Client: My target is an SDR family NAD(P)-dependent oxidoreductase from Marinobacter, possibly a single domain of it: MAAPVALITGAAHRLGAHTAETLHGRGWNVVIHYRSRQEQARQLIDKLNRERADSATSAQADLTNPEDLARLAKTACEHWQRLDGLVNNASVFYPNPTKSATEDDWQEIMGANLKAPFFLLQHCLPALKKSSGAVVNLIDIYSEKPLKDHPLYCASKAGLAALTRSWAKDLADV

The starting design is a 66-residue minibinder: MRRPVLIELRLSRDGRSATIRLYDSEGDVIAEGRAPIERAVDYALEVLIAGDPEAAAELLRRIRRR

Predicted structure:
Amino acid sequence: MAAPVALITGAAHRLGAHTAETLHGRGWNVVIHYRSRQEQARQLIDKLNRERADSATSAQADLTNPEDLARLAKTACEHWQRLDGLVNNASVFYPNPTKSATEDDWQEIMGANLKAPFFLLQHCLPALKKSSGAVVNLIDIYSEKPLKDHPLYCASKAGLAALTRSWAKDLADV
Amino acid sequence: MRRPVLIELRLSRDGRSATIRLYDSEGDVIAEGRAPIERAVDYALEVLIAGDPEAAAELLRRIRRR
């Protein structure tokens, strides 16, 4: 009878916010992750909580920061003492031509798009197993058909696609 | 004991549509469908909400048939 809970990364804006609103309209409680869009996150939380009290909360995190990531997972799993869905929607997208791409580009793009989904799942897995929950990974066609001057982005999405297939095999039995 | 459901949304080049895929325990695709992006997201969420791989597979088969 308790409402199911979802963590949506990058949820203050655009597709992430739509995802959060749709789940909320179906009776889910939502944890709205954001990095920098504090005002938009606040407005969304206020809207959802007016519709149903204590049904939405936000969590600020830099997904490239391991301590932030651990804290985000802890908040999501503990706020309502369950986690039923993880939506890896946050994505960093900008050009990174091979000849000029930097170590910082690597850390930001690979960190947010690939590394964070992996470790966020690892942190959330006990709760997701308990609820028999689900993970939604947003990838794109560039994982198979590269976009010019975006090698790090394309690699990060190809990696996430590979992780999705790996998790389907490795986690299906738990 | 239901297993976690793994759902892939693969966005198109222009971001206006997506393929939704559902995987079985062997890592094989058991169902997939294509739809405009907002509809594809809604379908993926219906799979998430259902929590039942068979119901999810039937939903995706309906998307393919239009």

Where does it sit?

Consultant: Its first strand pairs with the target's strand around Val135 to Ile139. Its first helix lies against the target's Leu15 to Arg26, and its second strand reaches the target helix bearing Arg165. All structures and outcomes here come from computational prediction, with nothing measured in a lab. Each variant is compared with the parent sequence, the best design so far.

Client: What does lysine in place of the binder's Val5 do?

Consultant: Val5, in the first strand, makes backbone hydrogen bonds with target Gly133 and Val135. The edit brings a large predicted gain and is carried forward. Lysine keeps those bonds and adds contact with target Ala134, while binder Pro4 meets target Leu128 and binder Asp42 hydrogen-bonds to target Thr22. The binder may sit better overall, though these small shifts hardly explain so much.

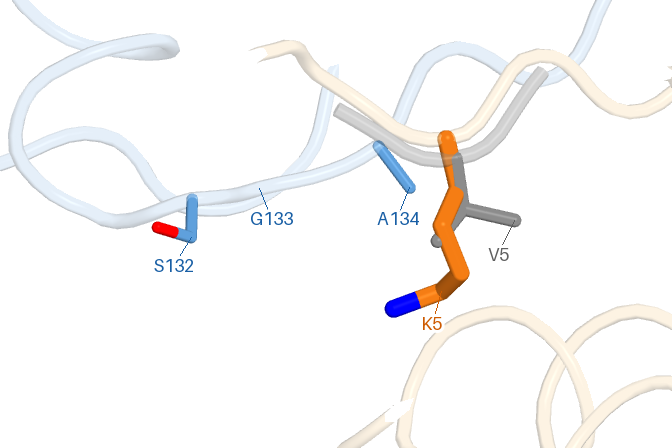
Lysine (orange) in place of Val5 (gray), with target Ser132, Gly133 and Ala134 in blue. These views use one predicted model apiece and draw its polar contacts as dashes; some don't hold up in repeat predictions, and the text doesn't count them.

Client: And methionine in place of Leu48?

Consultant: Leu48, on the first helix, rests against target Trp28, Ala134 and Val136. Predicted binding is stronger, so Met48 joins the parent sequence. It retains those neighbors and also reaches target Gly85 and Val87, probably because a longer, flexible side chain fits further into this hydrophobic pocket.

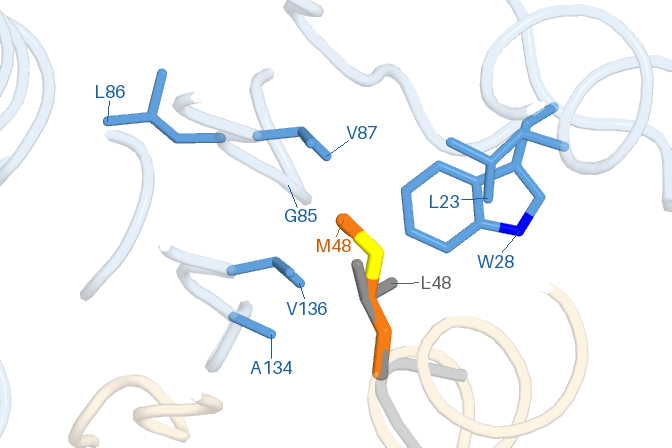
Methionine in place of Leu48, among target Trp28, Gly85, Val87, Ala134 and Val136.

Client: What about phenylalanine in place of Leu6?

Consultant: This strand residue touches target Val135, Trp167 and Ala168. Predicted affinity is about the same, and Leu6 stays. The ring extends to target Leu171, but contacts lost elsewhere, such as binder Tyr23 with target Ala168, may offset that.

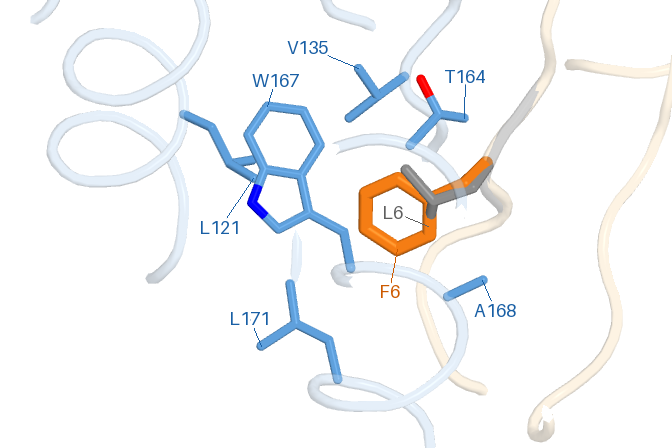
Phenylalanine in place of Leu6, near target Val135, Trp167, Ala168 and Leu171.

Client: Alanine in place of Arg13?

Consultant: Arg13 lies in a loop against target Tyr142. The modelled interface holds level, and the edit is not kept. Alanine only grazes target Ile141 and Tyr142, suggesting that the arginine's contact contributes little.

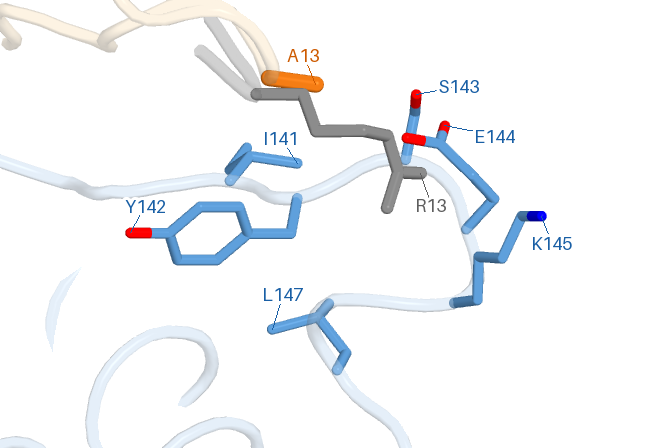
Alanine in place of Arg13, beside target Ile141 and Tyr142.

Client: How about tryptophan in place of Arg2, with histidine in place of Leu6?

Consultant: Arg2, in the opening loop, touches target Ser132 and has a backbone hydrogen bond to Asp173; Leu6 covers target Val135, Trp167 and Ala168. The pair is expected to reduce affinity and is dropped. Histidine keeps leucine's neighbors, but tryptophan makes scant contact, binder Arg3 leaves target Leu171 and Ala172, and binder Lys5 loses its bond to target Gly133. That end seems to loosen, and either edit could be responsible.

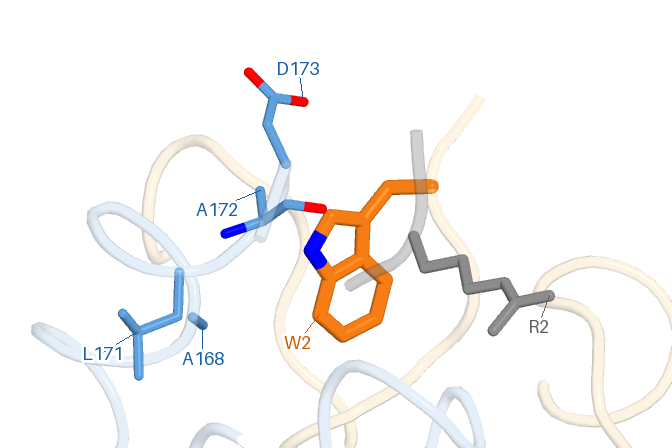
Tryptophan in place of Arg2, near target Leu171, Ala172 and Asp173, with the old binder overlaid on the new pose.

Client: Arginine in place of Lys5?

Consultant: Lys5 pairs with the backbone of target Gly133 and Val135 and touches Ala134. Predicted binding is essentially unchanged, so lysine remains. Arginine makes the same contacts, and these long, positive side chains appear interchangeable here.

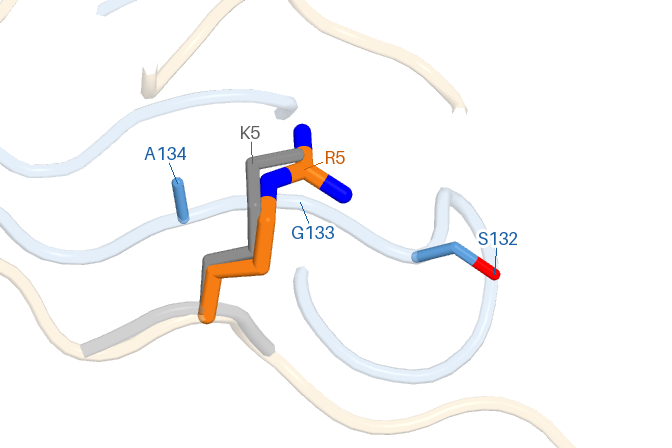
Arginine in place of Lys5, beside target Ser132, Gly133 and Ala134.

Client: And valine in place of Lys5, now that Met48 is present?

Consultant: Lysine again starts out against target Gly133, Ala134 and Val135. The reversal is a predicted loss, and lysine stays. Valine makes all the same contacts this time, including target Ala134, so contacts do not explain the preference. Length or positive charge may matter, since lysine and arginine share both.

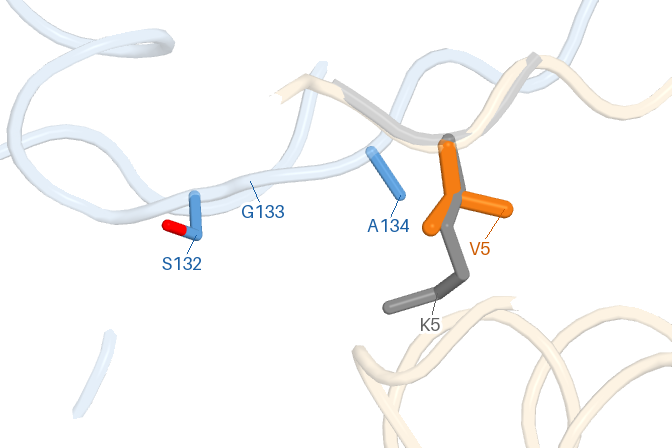
Valine in place of Lys5, beside target Ser132, Gly133 and Ala134.

Client: What happens with arginine in place of Leu6?

Consultant: Leucine occupies the patch formed by target Val135, Trp167 and Ala168. The edit is expected to hurt and is set aside. Arginine still touches the patch and hydrogen-bonds to the backbone of target Gly133, but binder Arg2 and Arg3 lose contacts. A charged group probably suits this nonpolar surface poorly.

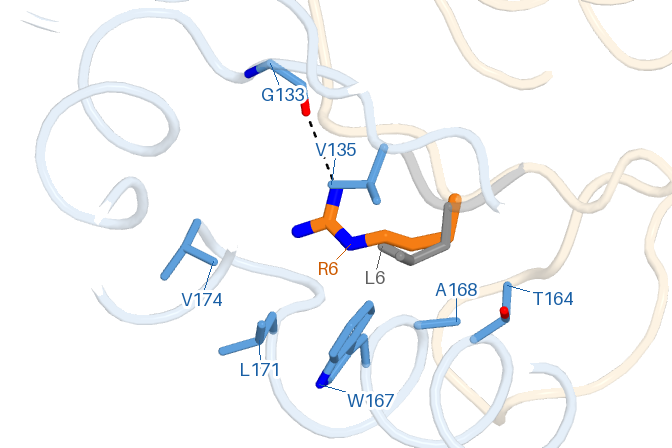
Arginine in place of Leu6, near target Gly133, Val135, Trp167 and Ala168.

Client: Valine in place of Tyr23, together with arginine in place of Leu45?

Consultant: Tyr23, on the second strand, touches target Thr164, Arg165 and Ala168; Leu45, on the first helix, touches target Thr19, Thr22 and Leu23. There is no clear predicted change, and neither edit is adopted. Valine loses target Thr164, while arginine lies against target Leu23, Trp28 and the like-charged Arg26. Salt bridges to target Arg26 and Lys169 disappear, but new contacts from the binder's first strand to target Thr164 and Ile139 may compensate.

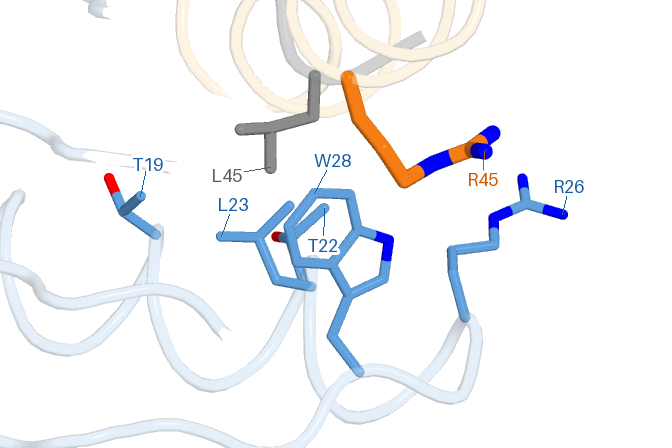
Arginine in place of Leu45, with target Thr19, Thr22, Leu23, Arg26 and Trp28.

Client: Isoleucine in place of Pro4, with phenylalanine in place of Leu6?

Consultant: Pro4, just before the first strand, touches target Leu128, and Leu6 sits on the patch around target Trp167. The modelled interface improves, and both edits enter the parent sequence. Isoleucine adds target Lys129 and a backbone hydrogen bond with Ala172, while phenylalanine adds target Leu171. Phenylalanine alone is neutral, which points to isoleucine, by itself or in combination. Unlike proline, it has a backbone NH to donate, which may be the reason.

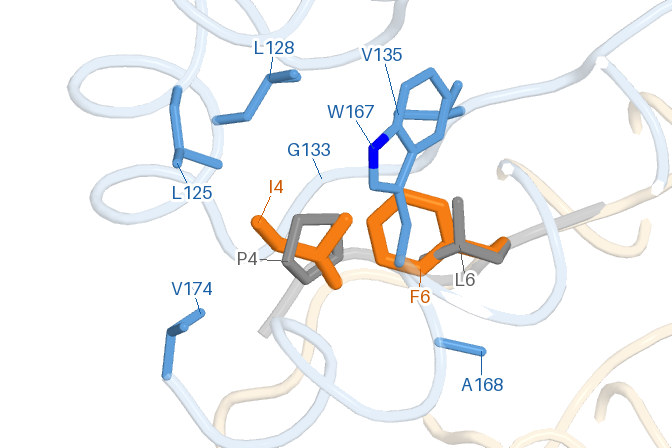
Isoleucine in place of Pro4 and phenylalanine in place of Leu6, near target Leu128, Val135 and Trp167.

Client: Aspartate in place of Arg13?

Consultant: The arginine leans on target Tyr142. Predicted affinity hardly moves, so the parent sequence stands. Aspartate touches the same tyrosine despite its opposite charge; taken with alanine, this suggests a tolerant position.

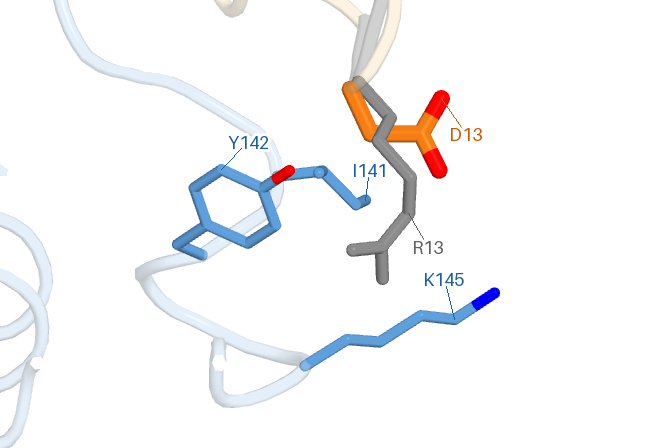
Aspartate in place of Arg13, near target Ile141, Tyr142 and Lys145.

Client: Lysine in place of Ile7, with glutamate in place of Leu11?

Consultant: Both belong to the paired strand. Ile7 bonds to the backbone of target Val135 and Asn137 and touches Val136; Leu11 bonds to target Ile139 and Ile141 and touches Asp140. Predicted binding is far weaker, and the variant is discarded. Its placement is too uncertain for contacts to be read. Burying charge along the strand may disrupt pairing, but this variant cannot separate the edits.

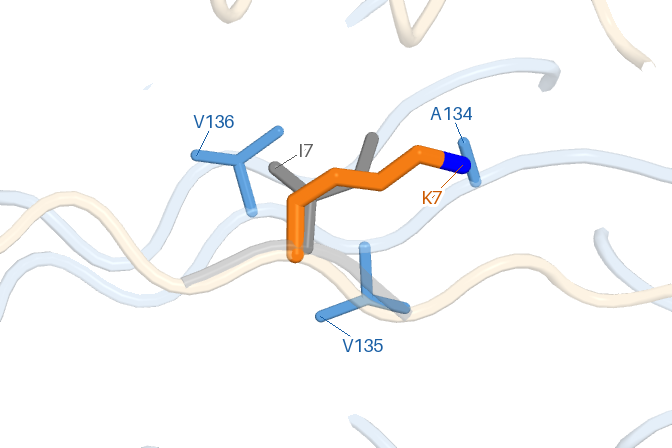
Lysine in place of Ile7, with target Ala134, Val135 and Val136.

Client: Tyrosine in place of Glu46?

Consultant: Glu46, on the first helix, forms a salt bridge with target Arg26. The modelled interface deteriorates, so glutamate stays. Tyrosine scarcely reaches that arginine, and losing the charge pair is the likely cost.

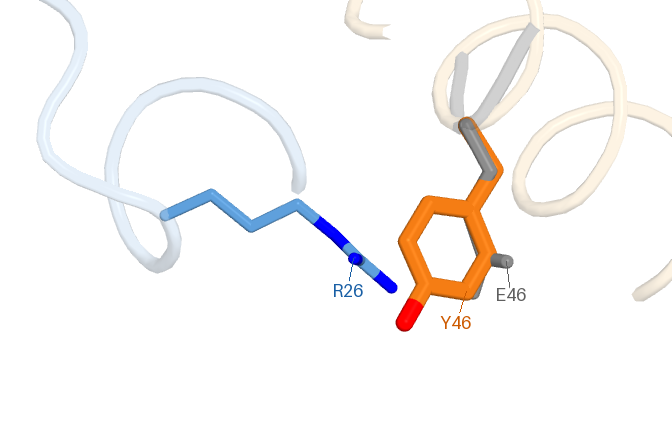
Tyrosine in place of Glu46, beside target Arg26.

Client: Proline in place of Ile4, with glutamate in place of Leu11?

Consultant: Ile4 touches target Leu128 and Lys129 and bonds to Ala172; Leu11 runs along target Ile139 to Ile141. This is a predicted loss, and neither edit is kept. Proline retains the packing but loses the hydrogen bond, while glutamate preserves leucine's contacts. Either could contribute. Since strand pairing survives Glu11 here, the earlier, larger loss probably involves Lys7.

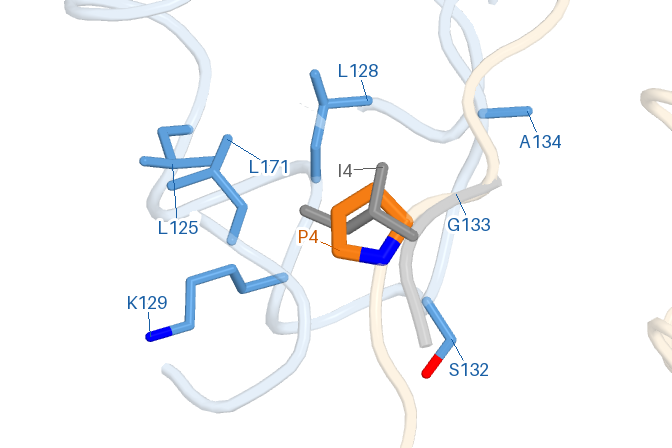
Proline in place of Ile4, near target Leu125, Leu128 and Lys129.

Client: Valine in place of Glu46?

Consultant: This glutamate is the salt-bridge partner of target Arg26. Valine is expected to reduce affinity and is left out. It only brushes the arginine, and binder Met48 loses target Val87. With both a large and a small neutral replacement faring worse, the negative charge seems to be what counts.

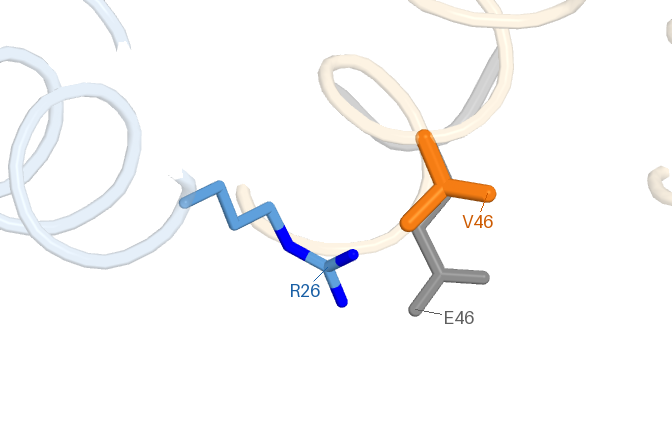
Valine in place of Glu46, beside target Arg26.

Client: Glutamate in place of Asp42, with isoleucine in place of Leu45?

Consultant: On the first helix, Asp42 has marginal contact with target His18 and Thr22, and Leu45 rests on target Thr19, Thr22 and Leu23. The pair is expected to enhance affinity, and both are carried forward. Glutamate just skims target Thr22, and isoleucine keeps leucine's partners. Elsewhere, binder Gly27 gains a backbone hydrogen bond to target Arg165, and binder Met48 loses target Gly85. A subtle repositioning is possible, but the contacts give no clear explanation, and neither edit can be credited alone.

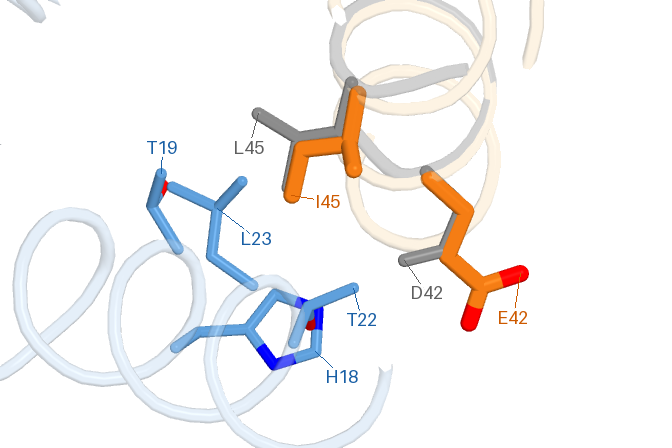
Isoleucine in place of Leu45 and glutamate in place of Asp42, along target His18, Thr19, Thr22 and Leu23.

Client: Glutamate in place of Tyr23, with tryptophan in place of Ile37?

Consultant: Tyr23 lies against target Thr164 and Arg165, and Ile37, on the first helix, against target Leu15. Predicted binding is weaker, so the parent sequence is retained. Glutamate keeps only target Arg165, which loses its bond to binder Gly27, while tryptophan spreads over target Arg14, Leu15 and His18. Either the missing tyrosine ring or the added bulk could outweigh those new contacts.

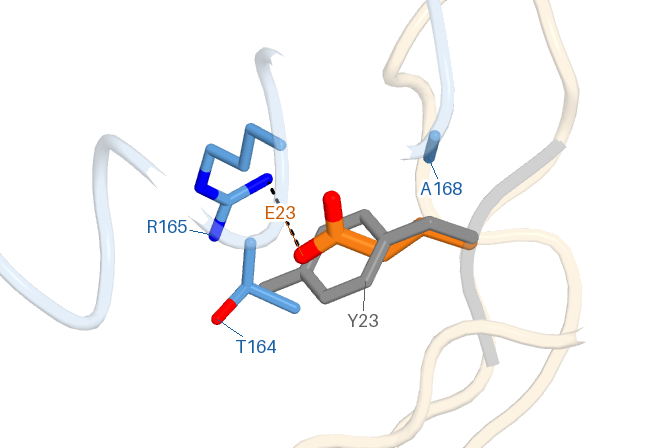
Glutamate in place of Tyr23, near target Thr164, Arg165 and Ala168.

Client: Alanine in place of Arg2?

Consultant: In this parent sequence, Arg2 touches target Lys130 and Val174. Predicted binding is much the same, and arginine stays. Alanine makes only glancing contact with target Ser132 and Val174, so the long side chain appears dispensable. Binder Gly27 also loses its bond to target Arg165, suggesting that bond matters little.

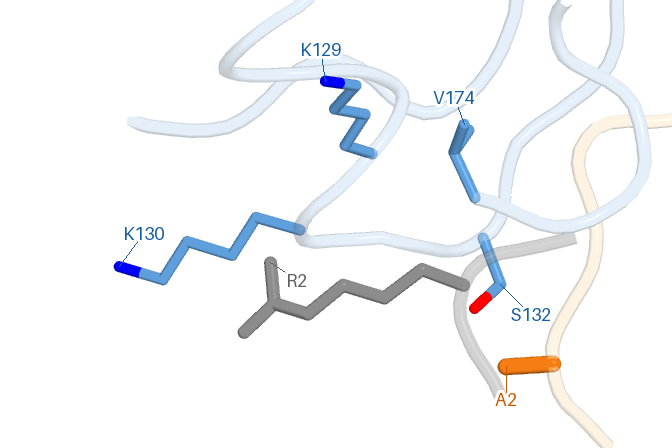
Alanine in place of Arg2, near target Lys130, Ser132 and Val174.

Client: Which design comes out best overall?

Consultant: The one carrying Ile4, Lys5, Phe6, Glu42, Ile45 and Met48, with a confidently modelled interface and far stronger predicted binding than the start: MRRIKFIELRLSRDGRSATIRLYDSEGDVIAEGRAPIERAVEYAIEVMIAGDPEAAAELLRRIRRR

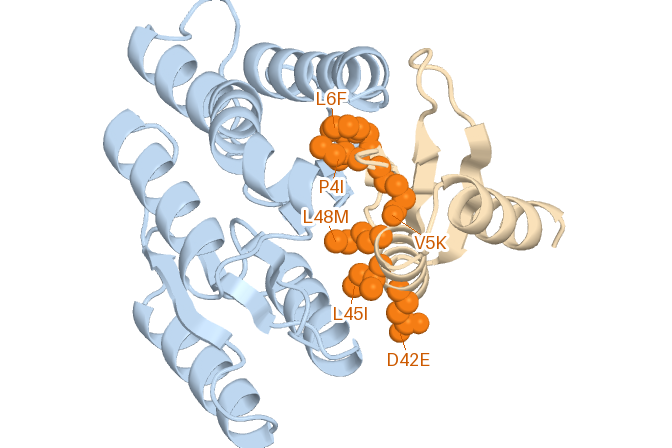
The final complex, with the target pale blue, the binder pale orange and side chains that differ from the start as orange spheres.

Client: So what does this target want from a binder?

Consultant: The predictions favor a strand, binder positions 5 to 11, paired through its backbone with target Gly133 to Ile139. They prefer lysine or arginine at 5, leucine or phenylalanine at 6, and probably a nonpolar residue at 7. Just before the strand, isoleucine is favored over proline at 4, at least alongside Phe6.

On the binder's helix, they favor methionine at 48 for the pocket by target Trp28 and Val87, glutamate at 46 facing target Arg26, and Glu42 with Ile45 as a pair. Binder position 13 looks tolerant, and position 2 accepts alanine.

They argue against arginine at 6, neutral replacements at 46 and, above all, charges at 7 and 11 together. Binder Trp2 with His6, and Glu23 with Trp37, are also combinations expected to hurt.